# Fitting a minibinder to a surface of rings and charges

How can a binder cover exposed tyrosine rings while also satisfying the charged groups around them? That is the problem posed by this site on NADH dehydrogenase [ubiquinone] 1 beta subcomplex subunit 7, a component of mitochondrial complex I.

Target sequence: MGGGSKVAEPKMQCTDEEMAQNRIPLDYRDFCAHKLIPLNNCRRKNLYLPFRCEDERHDYEKCQYDQYMRRVNEMKAILKEERKMARKAREEAEALQG

Starting design, an 82-residue helical minibinder: MSLEELKELLESYKDMIEELREKIIELRELIPELIEMGEEGEEEAIKAFLQIRMAKHDIEVLSMAIEDLLKKIEKKEEEEDN

Predicted starting complex, target first:
């Protein structure tokens, strides 16, 4: 019944053109790309030297963590509902046999 | 930037990529141990996975920066030959 459903993804906050113009790799064109663009621009401006752009990096990493946790929590809720439905179906089947 | 400074930066970018590759290997070895801890290791496993993803992104971006830098070095060498 619900085994094929996926967690819904939030709407992108930047366009495909913005990501292409900023050379965002395809695997990183997700909801957080709007935070990755300013990070990459800051890093390029600083010649990719270490210990620069820490605020931008934090913003991007927080976005990624928050999105990952949202997906995890929604998947946990889906699985909880599926286990509840499976238990109910098993109890109904047992009642019919009894 | 001088030609020498550009070449030094190029070598620095190559070193950074190698360090990132080593970091990815270390994190990949850590994740199974964190997963075996169950719920207690879940947050740290997530953080390790995201650090791997960020390190791979950094390698891709540094690789593009190396390509751009090689073009600048080639152009600078042509100017000095003339």

All structures and binding effects here are computed rather than measured, so they may be mistaken. Target residues are always labelled as such; the others belong to the binder.

## Around the target's loops

Does binding get better or worse with leucine in place of Tyr13, tryptophan in place of Arg53 and glutamine in place of Asp58? Tyr13, on the first helix, rests against target Leu47 and Tyr48 and hydrogen-bonds to the former's backbone. On the second helix, Arg53 engages target Asp27, Tyr28 and Asp30, while Asp58 pairs with target Arg43.

Prediction: Much worse. No reliable bound arrangement emerges. Removing salt bridges may contribute, but the mutations cannot be judged separately.

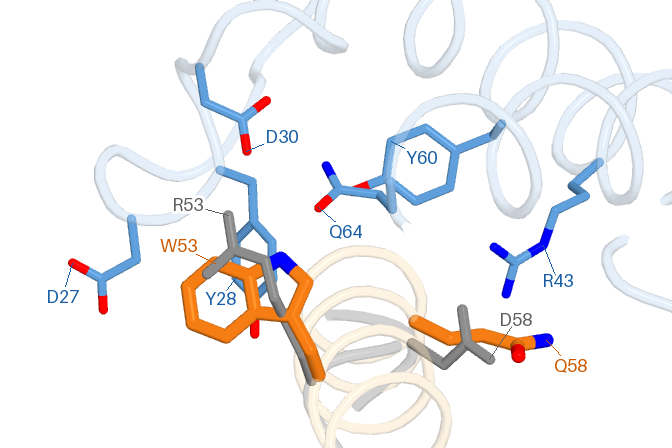
Tryptophan in place of Arg53 and glutamine in place of Asp58, overlaid on the earlier pose near target Asp30 and Arg43, with old side chains gray, new ones orange and target residues blue. Dashes in these pictures mark polar contacts in a single prediction; a bond that most other predictions lack is treated as absent in the text.

Would isoleucine in place of Met16, a first-helix residue lying against target Tyr48, tighten or loosen the grip?

Prediction: Loosen it. Isoleucine only grazes the ring, probably because it lacks methionine's reach.

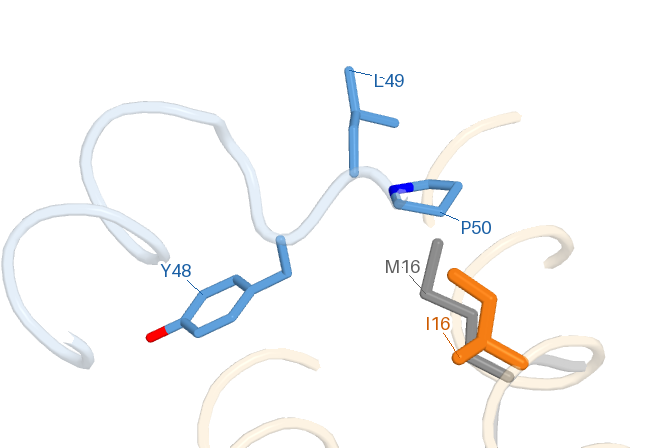
Isoleucine in place of Met16, near target Tyr48 and Pro50.

Claim: aspartate in place of Tyr13, the partner of target Leu47 and Tyr48, makes a better binder. Agree or disagree?

Prediction: Disagree; it binds far worse. The hydrogen bond disappears and little packing survives. A short, charged side chain seems ill suited to this nonpolar patch.

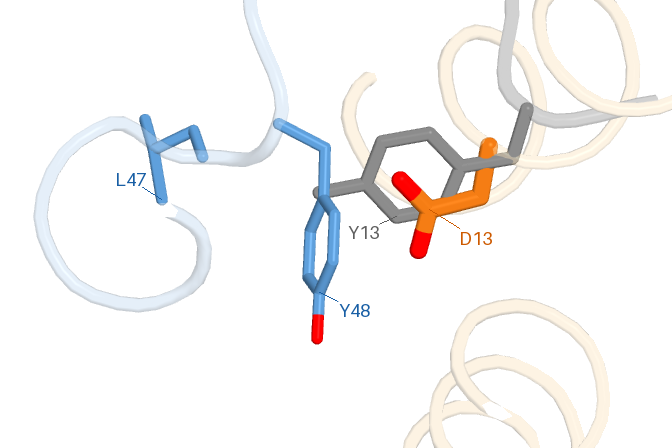
Aspartate in place of Tyr13, near target Leu47 and Tyr48.

## Along the binder's second helix

What is the net effect of glutamine in place of Glu43, isoleucine in place of Leu50 and proline in place of Ala65? Glu43 touches target Tyr65, Leu50 touches target Gln64 and Tyr65, and Ala65 touches target Tyr48.

Prediction: A net loss in binding. Gln43 shifts to target Met69, Ile50 adds target Tyr68 and Pro65 keeps its contact, but Asp68 loses its salt bridge to target Arg23. Proline may distort the helix nearby.

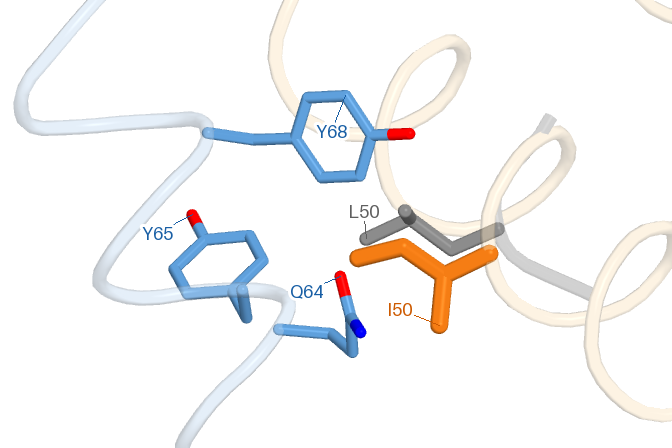
Isoleucine in place of Leu50, near target Gln64, Tyr65 and Tyr68.

Does alanine in place of Met54, which leans on target Tyr60, improve affinity?

Prediction: No, affinity drops sharply. Alanine makes no lasting contact, and its methyl group probably leaves a gap.

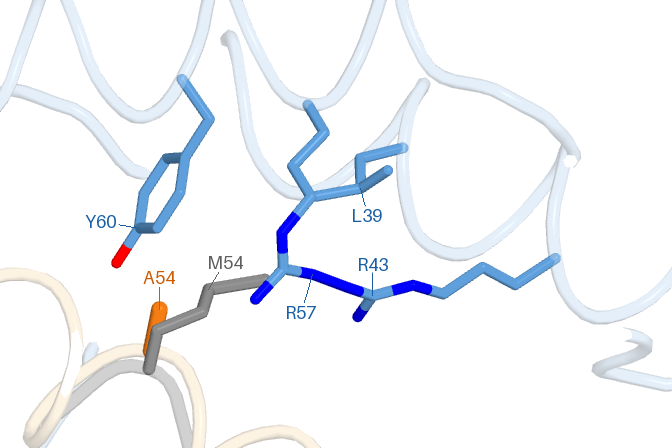
Alanine in place of Met54, near target Leu39, Arg57 and Tyr60.

Asp68 forms a salt bridge with target Arg23. Is binding better or worse with phenylalanine in place of Asp68?

Prediction: Far worse, most likely. This candidate cannot be placed on the target with confidence, suggesting that the charge pair helps position the helix.

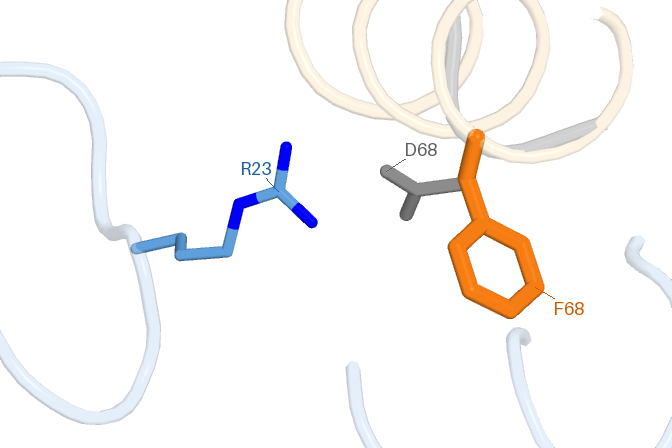
Phenylalanine in place of Asp68, overlaid on the earlier pose near target Arg23.

His57 nestles among target Pro25, Tyr28 and Leu36, with a backbone hydrogen bond to target Tyr28 and a hydrogen bond to target Asn40. Would tyrosine in place of His57 tighten or loosen the grip?

Prediction: Tighten it. The partners are unchanged, so contacts alone do not explain the gain; the larger ring may fill the space better. This candidate becomes the best design so far, and Tyr57 is carried forward.

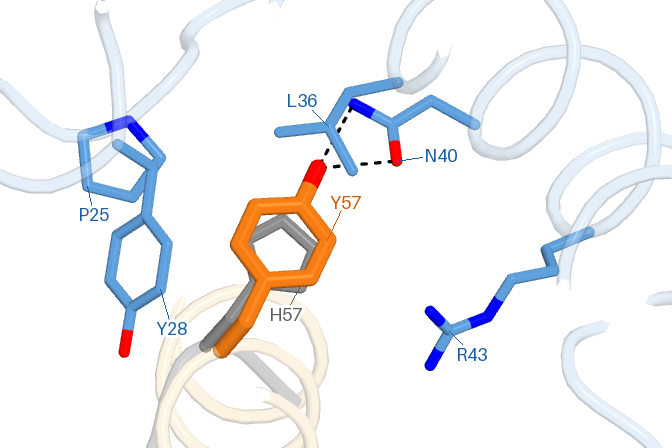
Tyrosine in place of His57, near target Pro25, Tyr28, Leu36 and Asn40.

## Facing the target's tyrosines

Claim: binding improves with leucine in place of both Tyr13 and Met16, plus methionine in place of Glu43. The old residues meet target Leu47 and Tyr48, target Tyr48, and target Tyr65, respectively. Agree or disagree?

Prediction: Disagree; it binds worse. Met43 keeps its partner, but Leu13 retains only target Tyr48, which Leu16 scarcely reaches. A thinner hold on this loop is the likely cost.

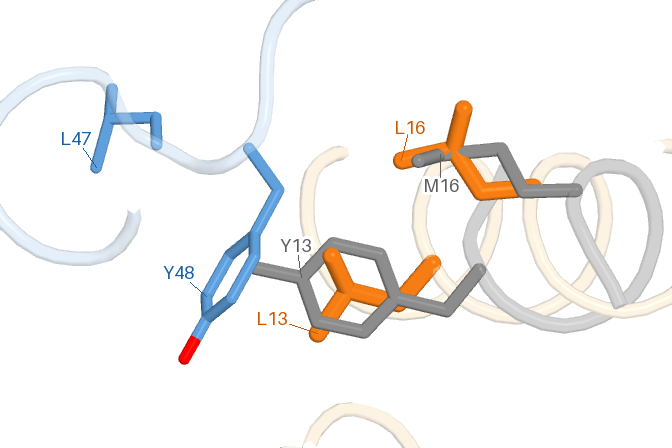
Leucine in place of Tyr13 and Met16, near target Leu47 and Tyr48.

What is the net effect of asparagine in place of Lys47 and phenylalanine in place of both Tyr57 and Leu62? Lys47 lies against target Tyr65, Tyr57 hydrogen-bonds to target Asn40, and Leu62 meets target Tyr48.

Prediction: A net loss. Both phenylalanines preserve the packing, but Phe57 has no hydroxyl for target Asn40, and Asn47 only brushes target Tyr65. Either loss could matter.

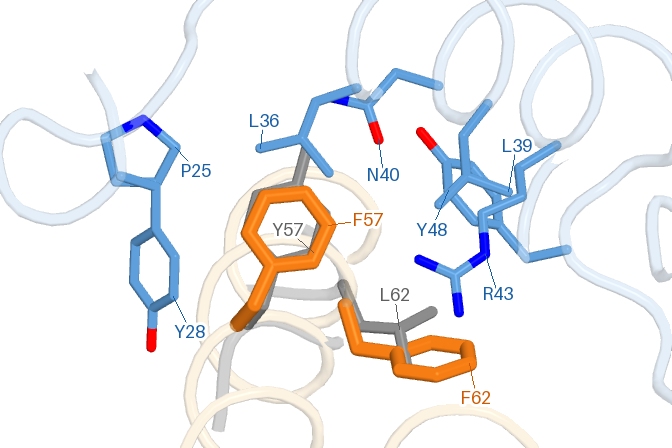
Phenylalanine in place of Tyr57 and Leu62, near target Tyr28, Asn40 and Tyr48.

Does affinity improve with phenylalanine in place of Ala45 and isoleucine in place of both Glu60 and Val61? Ala45 has no regular partner, Glu60 touches target Pro25 close to the negative target Asp27, and Val61 meets target Tyr48.

Prediction: Yes, affinity improves. The isoleucines keep the packing, while Phe45 skims target Tyr68 and Phe49 settles against it. Relief of charge repulsion is a plausible reason, though no mutation is tested alone. All three join Tyr57 in the best design so far.

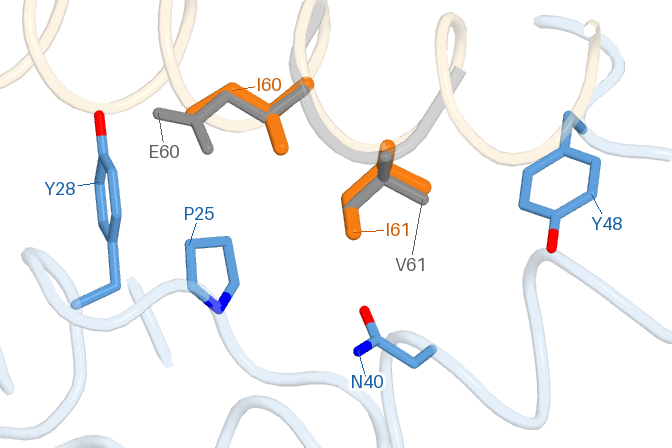
Isoleucine in place of Glu60 and Val61, near target Pro25 and Tyr48.

## The middle of the interface and its edges

Is binding better or worse with valine in place of both Arg53 and Ile61, plus leucine in place of Ala65? Arg53 lies on target Tyr28, bonds to the backbone of target Asp27 and pairs with target Asp30. The others touch target Tyr48.

Prediction: Worse, most likely. Val61 and Leu65 keep their partner, but Val53 holds only target Tyr28, and Tyr13 loses its contacts. These losses apparently outweigh new contacts from Met16, Met54 and Asp58.

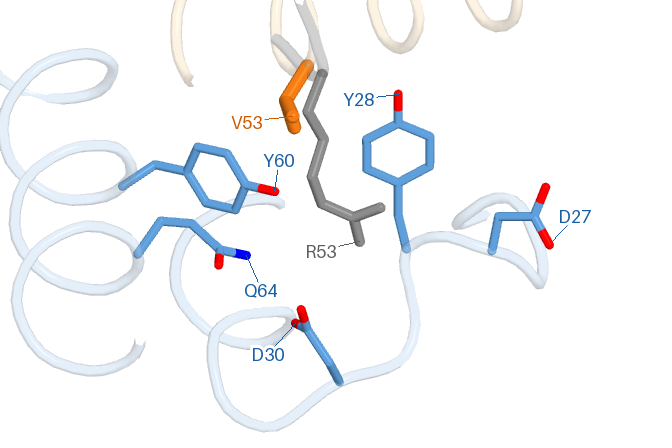
Valine in place of Arg53, near target Asp27, Tyr28 and Asp30.

Would arginine in place of Phe45, lysine in place of Arg53 and histidine in place of Tyr57 tighten or loosen the grip? Phe45 grazes target Tyr68, while Arg53 and Tyr57 both contact target Tyr28.

Prediction: Loosen it. Arg45 finds no partner. Lys53 keeps the salt bridge but trades the hydrogen bond to target Asp27 for one to target Gln64. His57 keeps its contacts, yet undoing the earlier gain probably contributes.

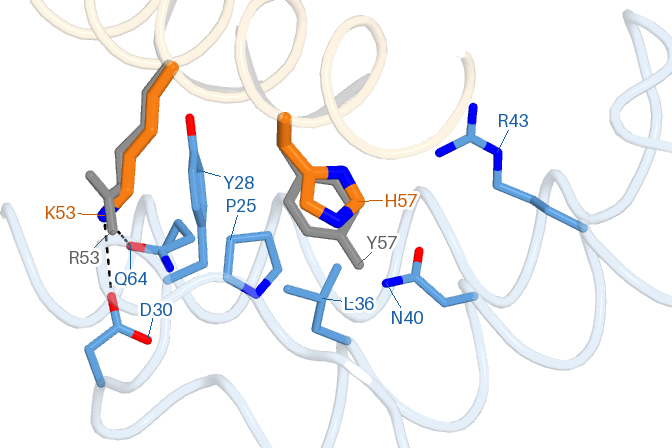
Histidine in place of Tyr57 and lysine in place of Arg53, near target Tyr28, Asp30, Asn40 and Gln64.

Claim: leucine in place of Phe45, phenylalanine in place of Tyr57 and valine in place of Ile60 make a better binder. The old residues sit by target Tyr68, Asn40 and Pro25, respectively. Agree or disagree?

Prediction: Disagree; it binds worse. Val60 keeps its contact, but neither Leu45 nor Phe49 holds target Tyr68. Phe57 again forfeits the bond to target Asn40, hinting that the hydroxyl matters.

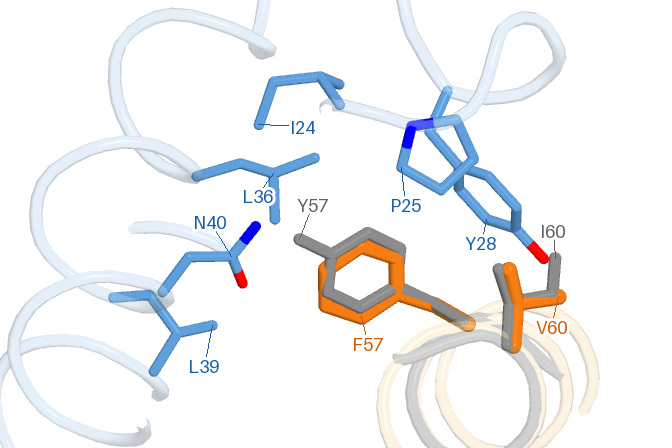
Phenylalanine in place of Tyr57 and valine in place of Ile60, near target Pro25 and Asn40.

What is the net effect of arginine in place of Ser12, alanine in place of Glu44 and tyrosine in place of Phe49? Only Phe49 has a consistent partner, target Tyr68.

Prediction: Essentially no net effect. Tyr49 packs as phenylalanine does, Arg12 just brushes target Pro50, and Ala44 stays out of contact. The interface seems little altered, and these mutations are not kept.

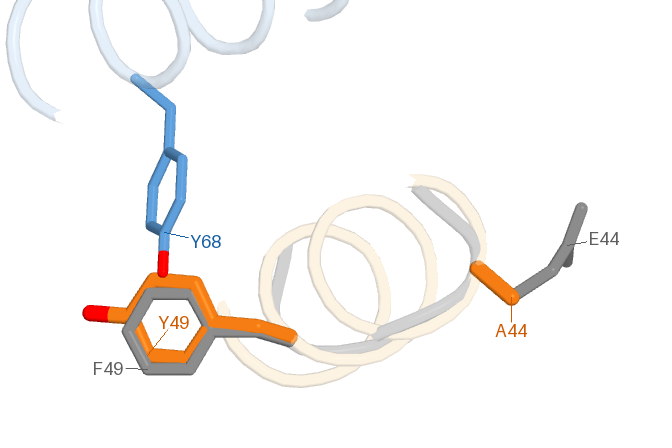
Tyrosine in place of Phe49 and alanine in place of Glu44, shown with target Tyr68.

Does affinity improve with arginine in place of Tyr13, proline in place of Leu50 and methionine in place of Arg53? Tyr13 holds target Leu47 and Tyr48; Leu50 meets target Gln64, Tyr65 and Tyr68; Arg53 engages target Asp27, Tyr28 and Asp30.

Prediction: No, affinity falls steeply. Arg13 hardly meets the loop, Pro50 touches target Glu61 and Gln64 but neither tyrosine, and Met53 loses both target aspartates. Proline may also disrupt the helix.

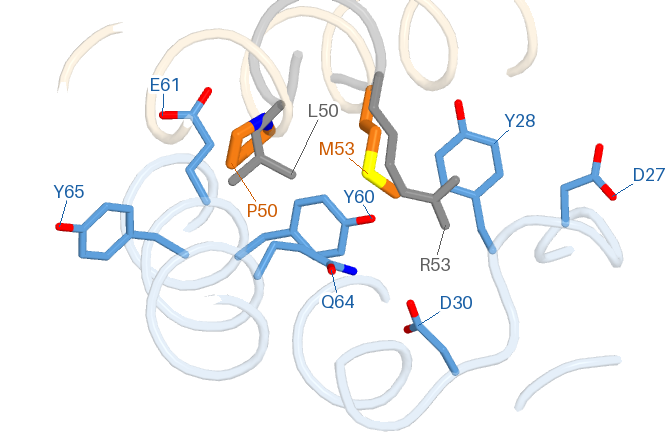
Methionine in place of Arg53 and proline in place of Leu50, near target Tyr28, Asp30, Gln64 and Tyr65.

Is binding better or worse with lysine in place of Tyr57, leucine in place of Ile61 and tryptophan in place of Glu67? Tyr57 sits among target Pro25, Tyr28 and Leu36, Ile61 meets target Tyr48, and Glu67 has no lasting partner.

Prediction: Much worse. Leu61 adds contact with target Asn40, and Trp67 finds no partner. Lys57 keeps the hydrogen bonds but loses target Pro25; exchanging a ring for a charge among nonpolar neighbours may be costly.

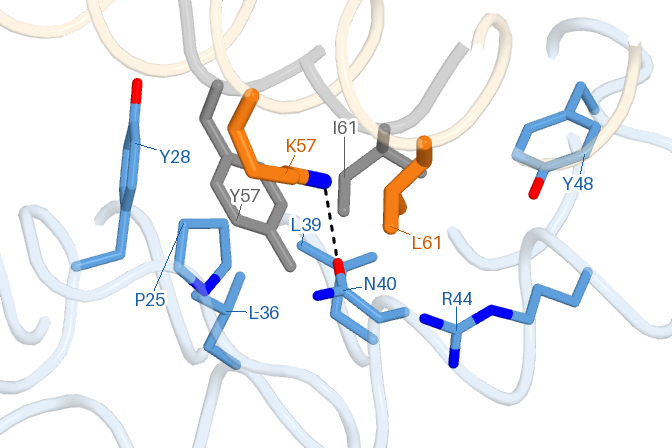
Lysine in place of Tyr57 and leucine in place of Ile61, near target Pro25, Leu36, Asn40 and Tyr48.

## The whole interface

The best design overall, predicted to bind better than the start, has phenylalanine in place of Ala45, tyrosine in place of His57 and isoleucine in place of both Glu60 and Val61.

Final sequence: MSLEELKELLESYKDMIEELREKIIELRELIPELIEMGEEGEEEFIKAFLQIRMAKYDIIILSMAIEDLLKKIEKKEEEEDN

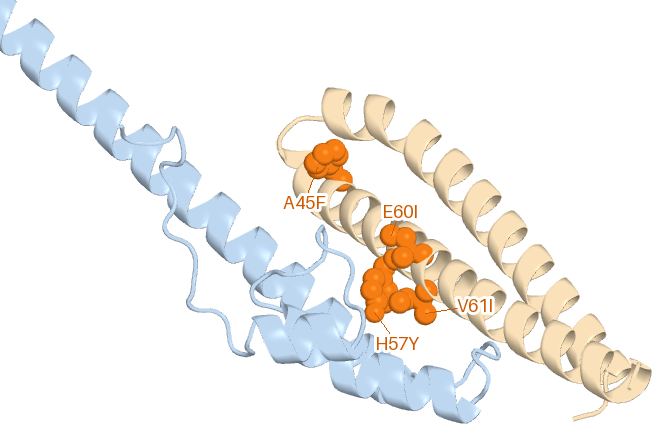
The final complex, with the target pale blue, the binder pale orange and the side chains that differ from the start as orange spheres.

The predictions favor tyrosines at binder positions 13 and 57, where a ring can pack while its hydroxyl hydrogen-bonds. They also favor long, flexible methionines at 16 and 54, and an acid at 68 facing target Arg23. Single mutations support each of these choices.

More tentatively, grouped mutations favor arginine at 53 for the target's acidic loop, leucine at 50, and isoleucines at 60 and 61 against target Pro25 and Tyr48. Either phenylalanine or tyrosine appears acceptable at 49. The modelled interface also retains salt bridges from Glu42 to target Lys76 and from Asp58 to target Arg43.

The predictions argue against shortening the main packing residues, putting charges in place of the two tyrosines, breaking salt bridges and, probably, introducing proline into the second helix.